# An antibody Fv against a DNA repair methyltransferase

The starting design was an antibody Fv modelled against methylated-DNA--[protein]-cysteine S-methyltransferase from the Parcubacteria group, possibly one domain of that protein.

Starting design: VH: EVQLVESGGGLVQPGGSLRLSCAASGFTFSYYAMNWVRQAPGKGLEWVGEILNILGTGTTHYAESVKGRFTISRDDSKNSLYLQMNSLKTEDTAVYYCARFPTEIDLELSESARKDPWGQGTTVTVSS VL: DIVMTQTPLSLSVTPGQPASISCKSSQSLKKIFGYYIFNWVLQKPGQSPQRLIYEASNRDSGVPDRFSGSGSGTDFTLKISRVEAEDVGVYYCMQLIDGYTFGQGTKLEIK

Target: MEKEISFTERVQHLVRKIPSGETRSYKEVAIAAGSPGAARAVGTIMRNNYIPDIPCHRVVRSDGNVGGYNRGGTSRKEELLKKEGVDI

Predicted starting complex, target first:
């Protein structure tokens, strides 16, 4: 049987694949999920995500800004990234 | 089998309007962003615009050459994509294709992932 | 905007001989999640376009192994090791990273 997944599920799958110590931009996730113009939508999906094993904190803005985080705001996101060895 | 079938092309005068349709089958239409691409006679391919597949909204993006004149919409319950073309110009004369551009993540998750199909096209002629 | 420039725009090849098509992008195409989001598309005479190569180097289903894609950064190449009559058509490179843009096309003809 052929497997298909929604855009939201593709985004979640891709973000799950981001290794600890790395980040991807919202735009990079959108491109990989099949819609280069969907960076804002990726942001919405990340903000609405409370699935624990999806590392939403590893998705950042392409301008280098860390961006928001639905589990404690930007400060918490920065803390998690620093623990993982990300230069911020 | 994945199919895309365009319709609604025809002859129209400059300044006129035309609505194109694309019927999709063989895949879960609501899972994919959809695109319009056109090809003027004897010319190369030109992307026209996209409509996204996100959270009950169909956000659209357009090539600058058609912005403000063309509107893309979709009806996921009918597996249909539309292109409303207004204020048509002679340079809009082309064969119009609808297309799905699945990514490699789609191919990784679907063992029988497919050809990236294009429709057969529908011809729009804008002429006095 | 990323501009894709193909060379040559027209190519006439004796059957059985190799062909090579270059596509240069105006900006380096970075890998996205390990992949180039870059395709080659073939439009045979009287037909709709169809994907030939995805991710710069992977042949689509049913594409003969005489077709190969390669490249990185700004420089991508499609090669046909031995051209056959069925290979005639127009070849387009296509990037999907920043908007969607196509090269101008390379018309392949049999000499």
């Amino acid at each position: 049987m052929e497997k298909e997944i929604s855009f939201t599920e593709r985004v979640q799958h891709l973000v799950r694949k981001i290794p600890s110590g790395e980040t991807r931009s919202y735009k990079e996730v959108a491109i990989a999920a099949g819609s280069p113009g969907a960076a804002r939508a990726v942001g919405t999906i990340m903000r609405n995500n409370y699935i624990p094993d999806i590392p939403c904190h590893r998705v950042v803005r392409s301008d280098g800004n860390v961006g928001g985080y639905n589990r404690g705001g930007t400060s918490r996101k920065e803390e998690l990234l620093k623990k993982e060895g990300v230069d911020i | 089998e994945v199919q895309l079938v365009e319709s609604g092309g025809g002859l129209v005068q400059p300044g006129g309007s035309l609505r194109l349709s694309c019927a999709a089958s063989g895949f879960t239409f609501s899972y994919y962003a959809m695109n319009w691409v056109r090809q003027a006679p004897g010319k190369g391919l030109e992307w026209v615009g996209e409509i996204l597949n996100i959270l009950g909204t169909g956000t659209t993006h357009y090539a600058e050459s058609v912005k403000g004149r063309f509107t893309i919409s979709r009806d996921d319950s009918k597996n249909s994509l539309y292109l409303q073309m207004n204020s048509l110009k002679t340079e809009d004369t082309a064969v119009y294709y609808c297309a799905r551009f699945p990514t490699e993540i789609d191919l990784e998750l679907s063992e029988s992932a497919r050809k990236d199909p294009w429709g057969q096209g529908t011809t729009v002629t804008v002429s006095s | 905007d990323i501009v894709m420039t193909q060379t040559p725009l027209s190519l006439s090849v004796t059957p059985g001989q190799p062909a090579s098509i270059s596509c240069k992008s105006s900006q380096s195409l970075k890998k996205i999640f390990g992949y180039y989001i870059f395709n080659w598309v073939l439009q045979k005479p009287g037909q709709s376009p169809q994907r030939l190569i995805y991710e710069a180097s992977n042949r689509d289903s049913g594409v003969p192994d005489r077709f190969s894609g390669s490249g990185s950064g700004t420089d991508f190449t499609l090669k046909i090791s031995r051209v056959e009559a069925e290979d005639v058509g127009v070849y387009y490179c296509m990037q999907l990273i920043d908007g969607y843009t196509f090269g101008q096309g390379t018309k392949l003809e049999i000499k």

Numbering is sequential along each chain, and residues without a heavy-chain or light-chain label are the target's. The heavy chain lay mainly across the target's N-terminal loop and the helix from F7 to K17, while the light chain covered the helix around I31 and A32. All structures were predictions, and every binding outcome was computed from their interfaces rather than measured.

## The CDR-H1 region and the light-chain patch

Trial 1 made heavy-chain Y31E + N53W + I54W. The tyrosine had rested on E4, I5 and S6, the asparagine had no lasting partner, and the isoleucine had touched F7 and A41. The variant came out behind in the prediction. The glutamate lost E4 and I5 but hydrogen-bonded to the F7 backbone. Heavy-chain W53 reached F7, A38 and A41 while heavy-chain W54 disengaged, so the added bulk may mostly have traded contacts.

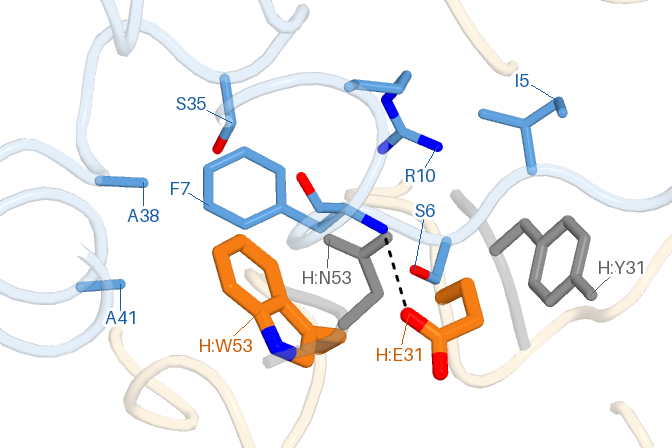
Heavy-chain Y31E + N53W near S6, F7, R10 and A41, with old side chains gray, new ones orange and target residues blue. The close-ups each come from a single predicted structure, whose polar contacts are dashed; some don't hold up in repeat predictions, and the text doesn't count them.

Trial 2 made light-chain L96I, where leucine had grazed I31 and P36. It was predicted to be harmless but was not kept. Isoleucine, similar in size and chemistry, stayed equally peripheral.

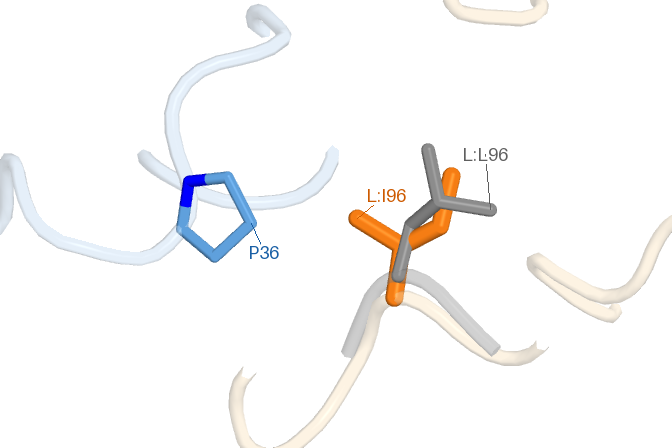
Light-chain L96I beside P36.

Trial 3 combined heavy-chain S110Q with light-chain F33Y + I97V. The serine had hydrogen-bonded to E2, the phenylalanine had nestled among L14, I18, R24, V29 and A32, and the isoleucine had touched I31. These edits were expected to reduce affinity greatly, and no reliable pose emerged. A hydroxyl may suit that largely nonpolar pocket poorly, though its effect was not isolated.

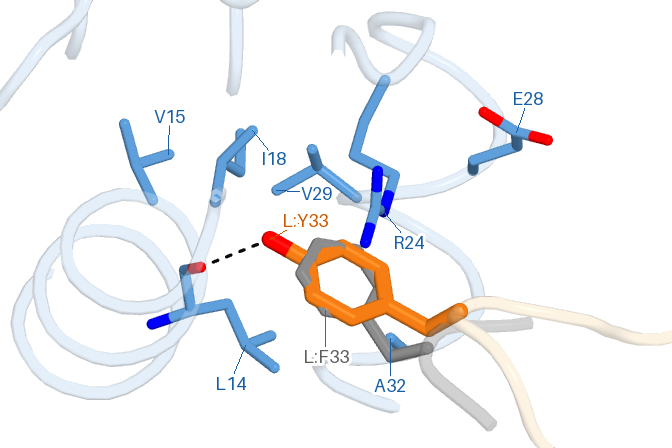
Light-chain F33Y among L14, I18, R24, V29 and A32.

Trial 4 made heavy-chain F27V, at a residue that only brushed E4. It was predicted to boost binding and became the working design. Valine also only brushed E4, but heavy-chain Y32 now leaned on R10, suggesting an indirect effect through loop shape.

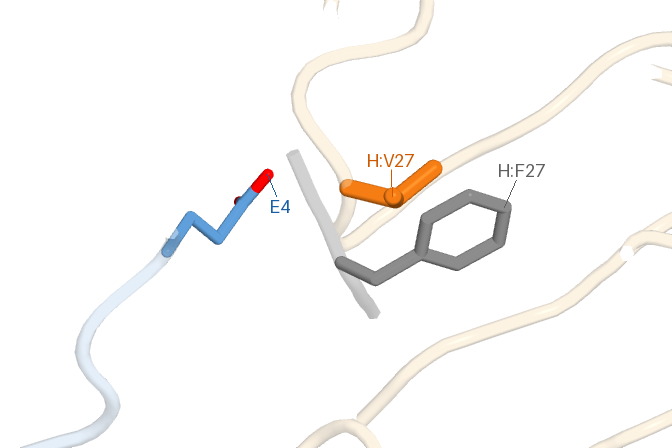
Heavy-chain F27V near E4.

## CDR-H3 and its neighbouring loops

Trial 5 joined heavy-chain Y31H + T103Y to light-chain F33S. The tyrosine had covered E4 through S6, the threonine had hydrogen-bonded to the A32 backbone, and the phenylalanine had filled its pocket. The prediction put this variant far behind, without a dependable pose. Serine may have left the pocket empty, or the new tyrosine may have crowded A32.

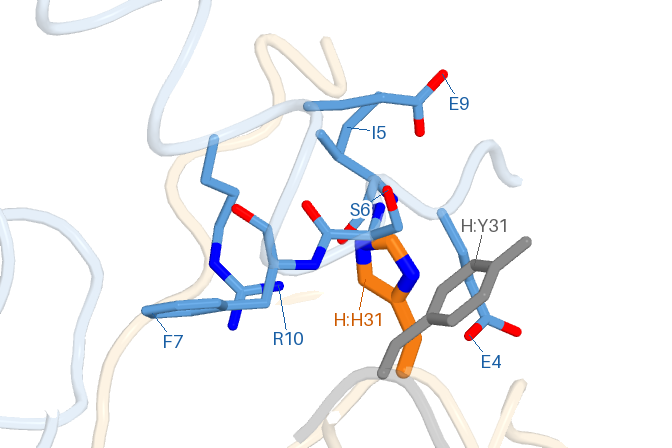
Heavy-chain Y31H, laid onto the earlier pose, near E4, I5, S6 and R10.

Trial 6 made heavy-chain I105Y + L109V with light-chain I97M. Heavy-chain I105 had touched R10, H13 and L14, the leucine had met I5 and H13, and light-chain I97 had skimmed K27, I31 and P36. Predicted binding diminished sharply. The complex could not be placed confidently, leaving the cause unclear.

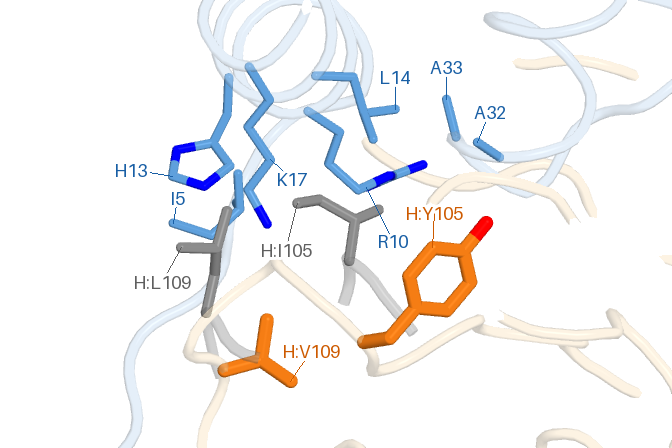
Heavy-chain I105Y + L109V, laid onto the earlier pose, near I5, R10, H13 and L14.

Trial 7 combined heavy-chain Y31R + S110I with light-chain F33V, replacing the tyrosine over E4 through S6, a serine hydrogen-bonded to the K3 backbone, and the pocket phenylalanine. The set was predicted to be very harmful and gave no trustworthy pose. Valine may be too short for the pocket, but the other edits could share the blame.

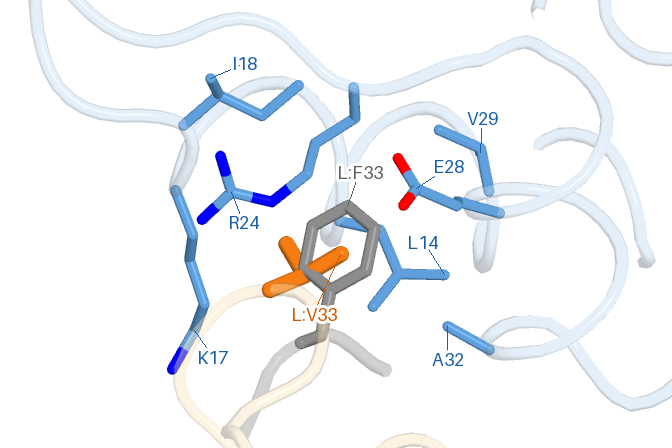
Light-chain F33V among L14, I18, V29 and A32.

Trial 8 made heavy-chain Y32W + E108D + L109Y. The old residues had, respectively, leaned on R10, formed a salt bridge with K17, and touched I5 and H13. Expected affinity hardly changed, and the working design stayed. Tryptophan retained R10 and tyrosine retained I5, but the shorter aspartate lost K17. New contacts from heavy-chain I105 to A32 and heavy-chain D106 to K17 may have offset the loop's losses.

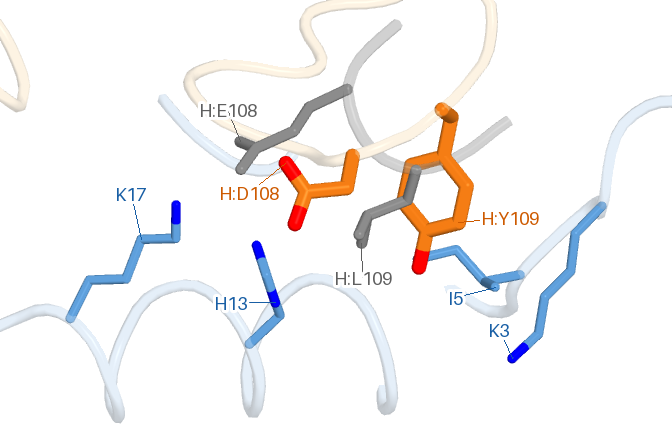
Heavy-chain E108D + L109Y near K3, I5, H13 and K17.

Trial 9 made heavy-chain Y31S + T103A + E104A. The tyrosine had covered E4 through S6, the threonine had bonded to the A32 backbone, and the glutamate had no regular partner. The edits were expected to enhance affinity and were carried forward. Serine retained E4 and a backbone hydrogen bond to R10, while both alanines grazed A32 and G34. Heavy-chain I105 gained packing and a backbone-to-backbone hydrogen bond with A32, although it and heavy-chain D106 lost R10. Smaller side chains perhaps let the loop settle against the end of the helix.

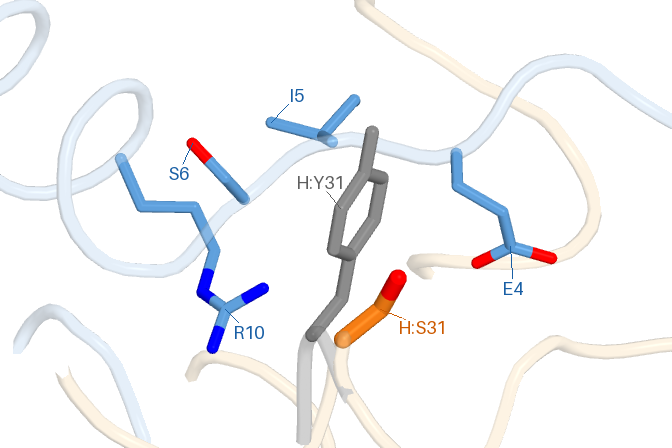
Heavy-chain Y31S near E4, I5, S6 and R10.

Trial 10 combined heavy-chain A103S + L107W with light-chain I97N. The alanine had brushed A32 and G34, the leucine had been free of the target, and the isoleucine had rested on I31. This was predicted to diminish binding greatly. Serine hydrogen-bonded to the A32 backbone, but heavy-chain I105 lost its hold there, tryptophan found no partner, and asparagine scarcely reached I31. Looser packing on this helix may explain the decline.

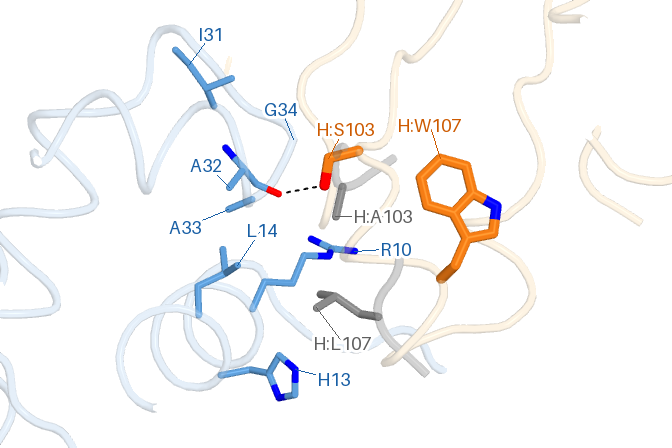
Heavy-chain A103S + L107W near H13, L14, A32 and G34.

## CDR-L1 and the heavy-chain loops

Trial 11 made light-chain G34E, at a glycine with no persistent target contact. It came out far behind in the prediction. Glutamate formed a salt bridge with K17 and heavy-chain D106 regained one with R10, yet heavy-chain I105 lost its packing and hydrogen bond at A32. Charge pairs, which must compete with water, may not have repaid that loss, or the loop may have needed glycine's flexibility.

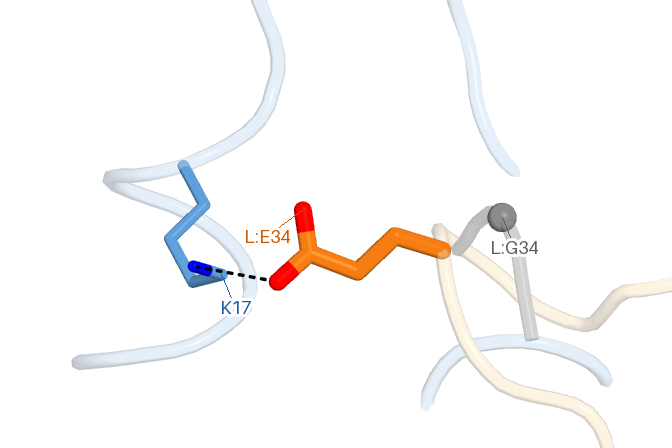
Light-chain G34E beside K17.

Trial 12 made heavy-chain A33F + I105L + E108L. The alanine had skimmed S35, the isoleucine had held L14 and A32, and the glutamate by now lacked a partner. The combination was predicted to be harmless and was not adopted. Phenylalanine reached F7, G34 and S35, but heavy-chain L105 kept only its packing on A32, and heavy-chain L108 stayed unengaged. Gains and losses plausibly cancelled.

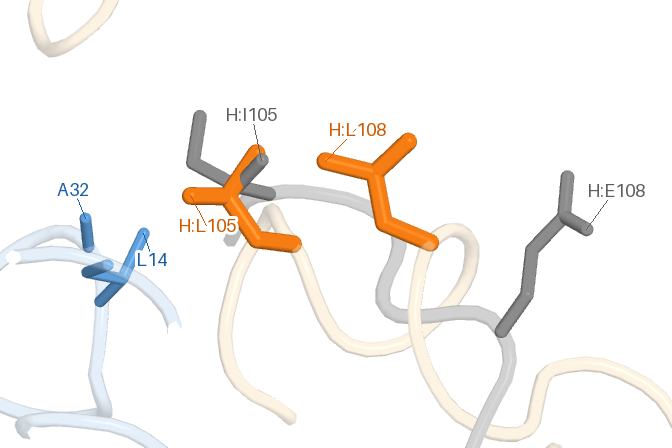
Heavy-chain I105L + E108L near L14 and A32.

Trial 13 joined heavy-chain L109F + S112R to light-chain I32M. The leucine had touched I5, the serine's backbone had hydrogen-bonded to E2, and the isoleucine had spanned E28, I31 and A32. A large reduction in affinity was expected. Phenylalanine added K3 and H13, but arginine lost E2 and methionine lost A32, and either loss could have contributed.

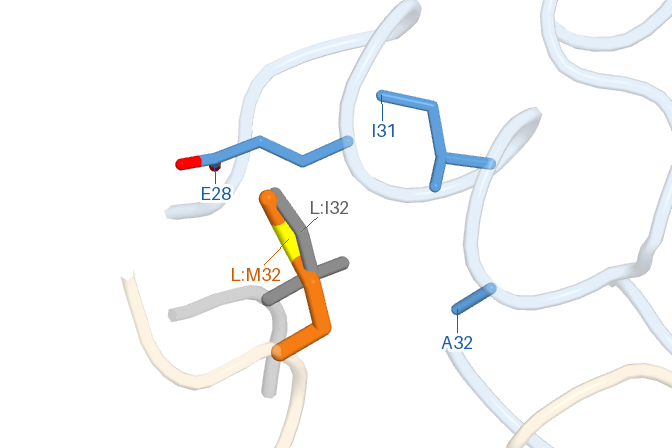
Light-chain I32M beside E28, I31 and A32.

Trial 14 made light-chain I32N alone, replacing that same isoleucine over E28, I31 and A32. It was predicted to be very harmful. Asparagine hydrogen-bonded to the E28 backbone but gave up I31 and A32, and distant heavy-chain I54 lost F7 and A41. The branched nonpolar side chain probably helped seat the whole Fv.

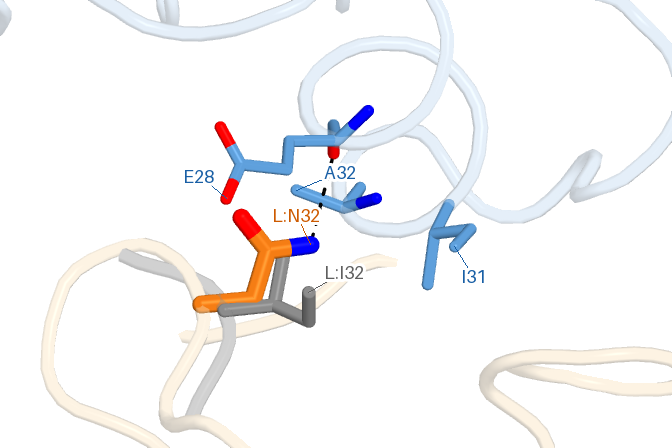
Light-chain I32N beside E28, I31 and A32.

Trial 15 made heavy-chain A33F + E108L + L109Y, replacing the alanine near S35, the unpartnered glutamate and the leucine on I5. It came out ahead in the prediction and became the working design. Phenylalanine met F7, G34 and S35, the new leucine covered R10, H13 and L14, and tyrosine lay against R10. As in trial 12, heavy-chain E50 hydrogen-bonded to S35, heavy-chain R100 paired with E4, and the backbone bond to A32 disappeared. Broader packing on the R10 helix may have made the difference. Each edit had already appeared in a neutral set, so the credit belongs to the combination.

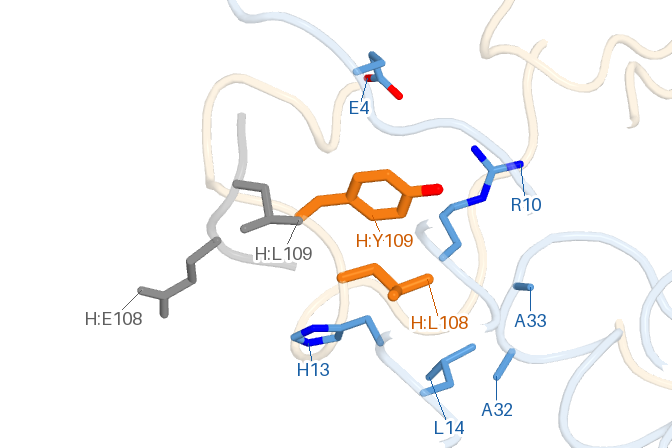
Heavy-chain E108L + L109Y near R10, H13 and L14, with the old binder laid onto the new pose.

## Around I31 and the interface rim

Trial 16 combined heavy-chain I54F with light-chain I97W + D98R. The first isoleucine had touched F7 and A41, the second had touched I31, and the aspartate had formed a salt bridge with K27. Modelled binding diminished greatly, and no credible pose remained. Arginine may have repelled K27, or the rings may have been too bulky.

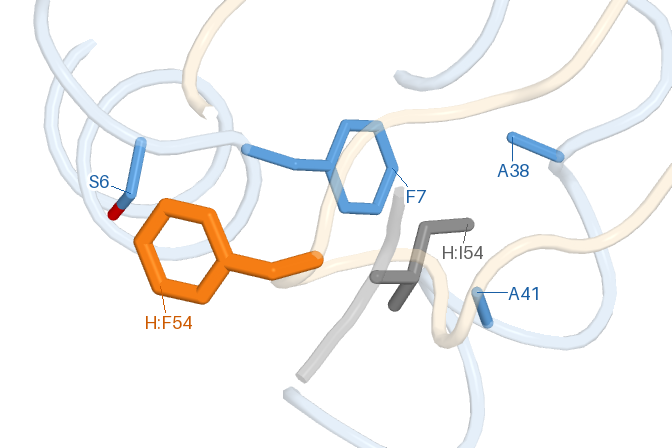
Heavy-chain I54F, laid onto the earlier pose, near F7, A38 and A41.

Trial 17 made heavy-chain S112K + K115Y with light-chain I37M. The serine had touched E2, the lysine had no stable contact, and the isoleucine had rested on I31. The set was predicted to be harmful. Methionine kept I31, but neither new heavy-chain residue engaged. Although heavy-chain I105 regained contacts, heavy-chain L107 lost K17 and heavy-chain L108 lost R10 and H13, suggesting a less favorable loop arrangement.

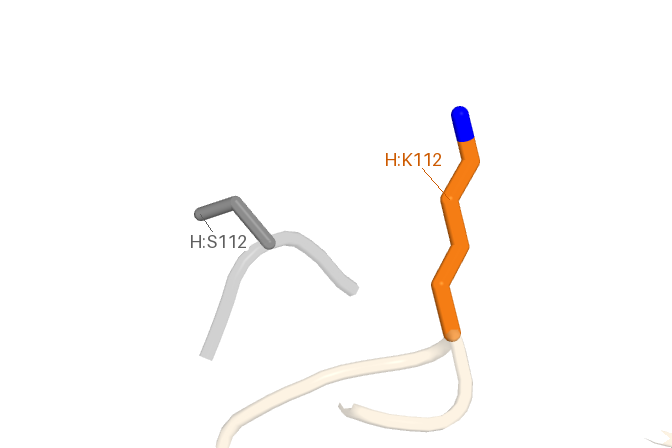
Heavy-chain S112K, with the old binder laid onto the new pose and no target residue close enough to draw.

## The whole interface

The best design came from trial 15 and carried heavy-chain F27V + Y31S + A33F + T103A + E104A + E108L + L109Y, with the light chain unchanged. It came out far ahead of the start in the prediction, with moderate confidence in its interface.

Final design: VH: EVQLVESGGGLVQPGGSLRLSCAASGVTFSSYFMNWVRQAPGKGLEWVGEILNILGTGTTHYAESVKGRFTISRDDSKNSLYLQMNSLKTEDTAVYYCARFPAAIDLLYSESARKDPWGQGTTVTVSS VL: DIVMTQTPLSLSVTPGQPASISCKSSQSLKKIFGYYIFNWVLQKPGQSPQRLIYEASNRDSGVPDRFSGSGSGTDFTLKISRVEAEDVGVYYCMQLIDGYTFGQGTKLEIK

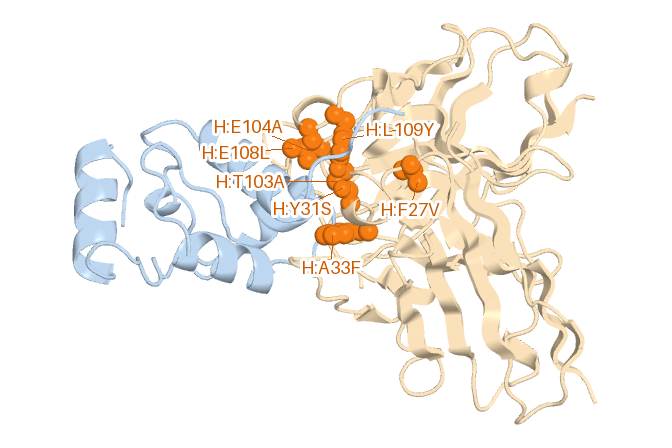
The final complex, with the target pale blue, the binder pale orange and side chains differing from the start as orange spheres.

The predictions favored nonpolar light-chain contacts: light-chain F33 in the pocket beside L14 and V29, and light-chain I32, I37 and I97 around the target's I31, flanked by acidic light-chain D98 at K27. Of these, only light-chain I32 was edited alone. In combination, they also favored small residues at heavy-chain 31, 103 and 104, an aromatic ring at heavy-chain 33 beside F7, and leucine and tyrosine at heavy-chain 108 and 109 against the R10 helix.

They argued against trading packing at I31 and A32 for new hydrogen bonds or salt bridges, and against glutamate in place of light-chain G34. More tentatively, they disfavored replacing light-chain F33 or I97, placing a positive charge opposite K27, or putting a long basic side chain at heavy-chain 112.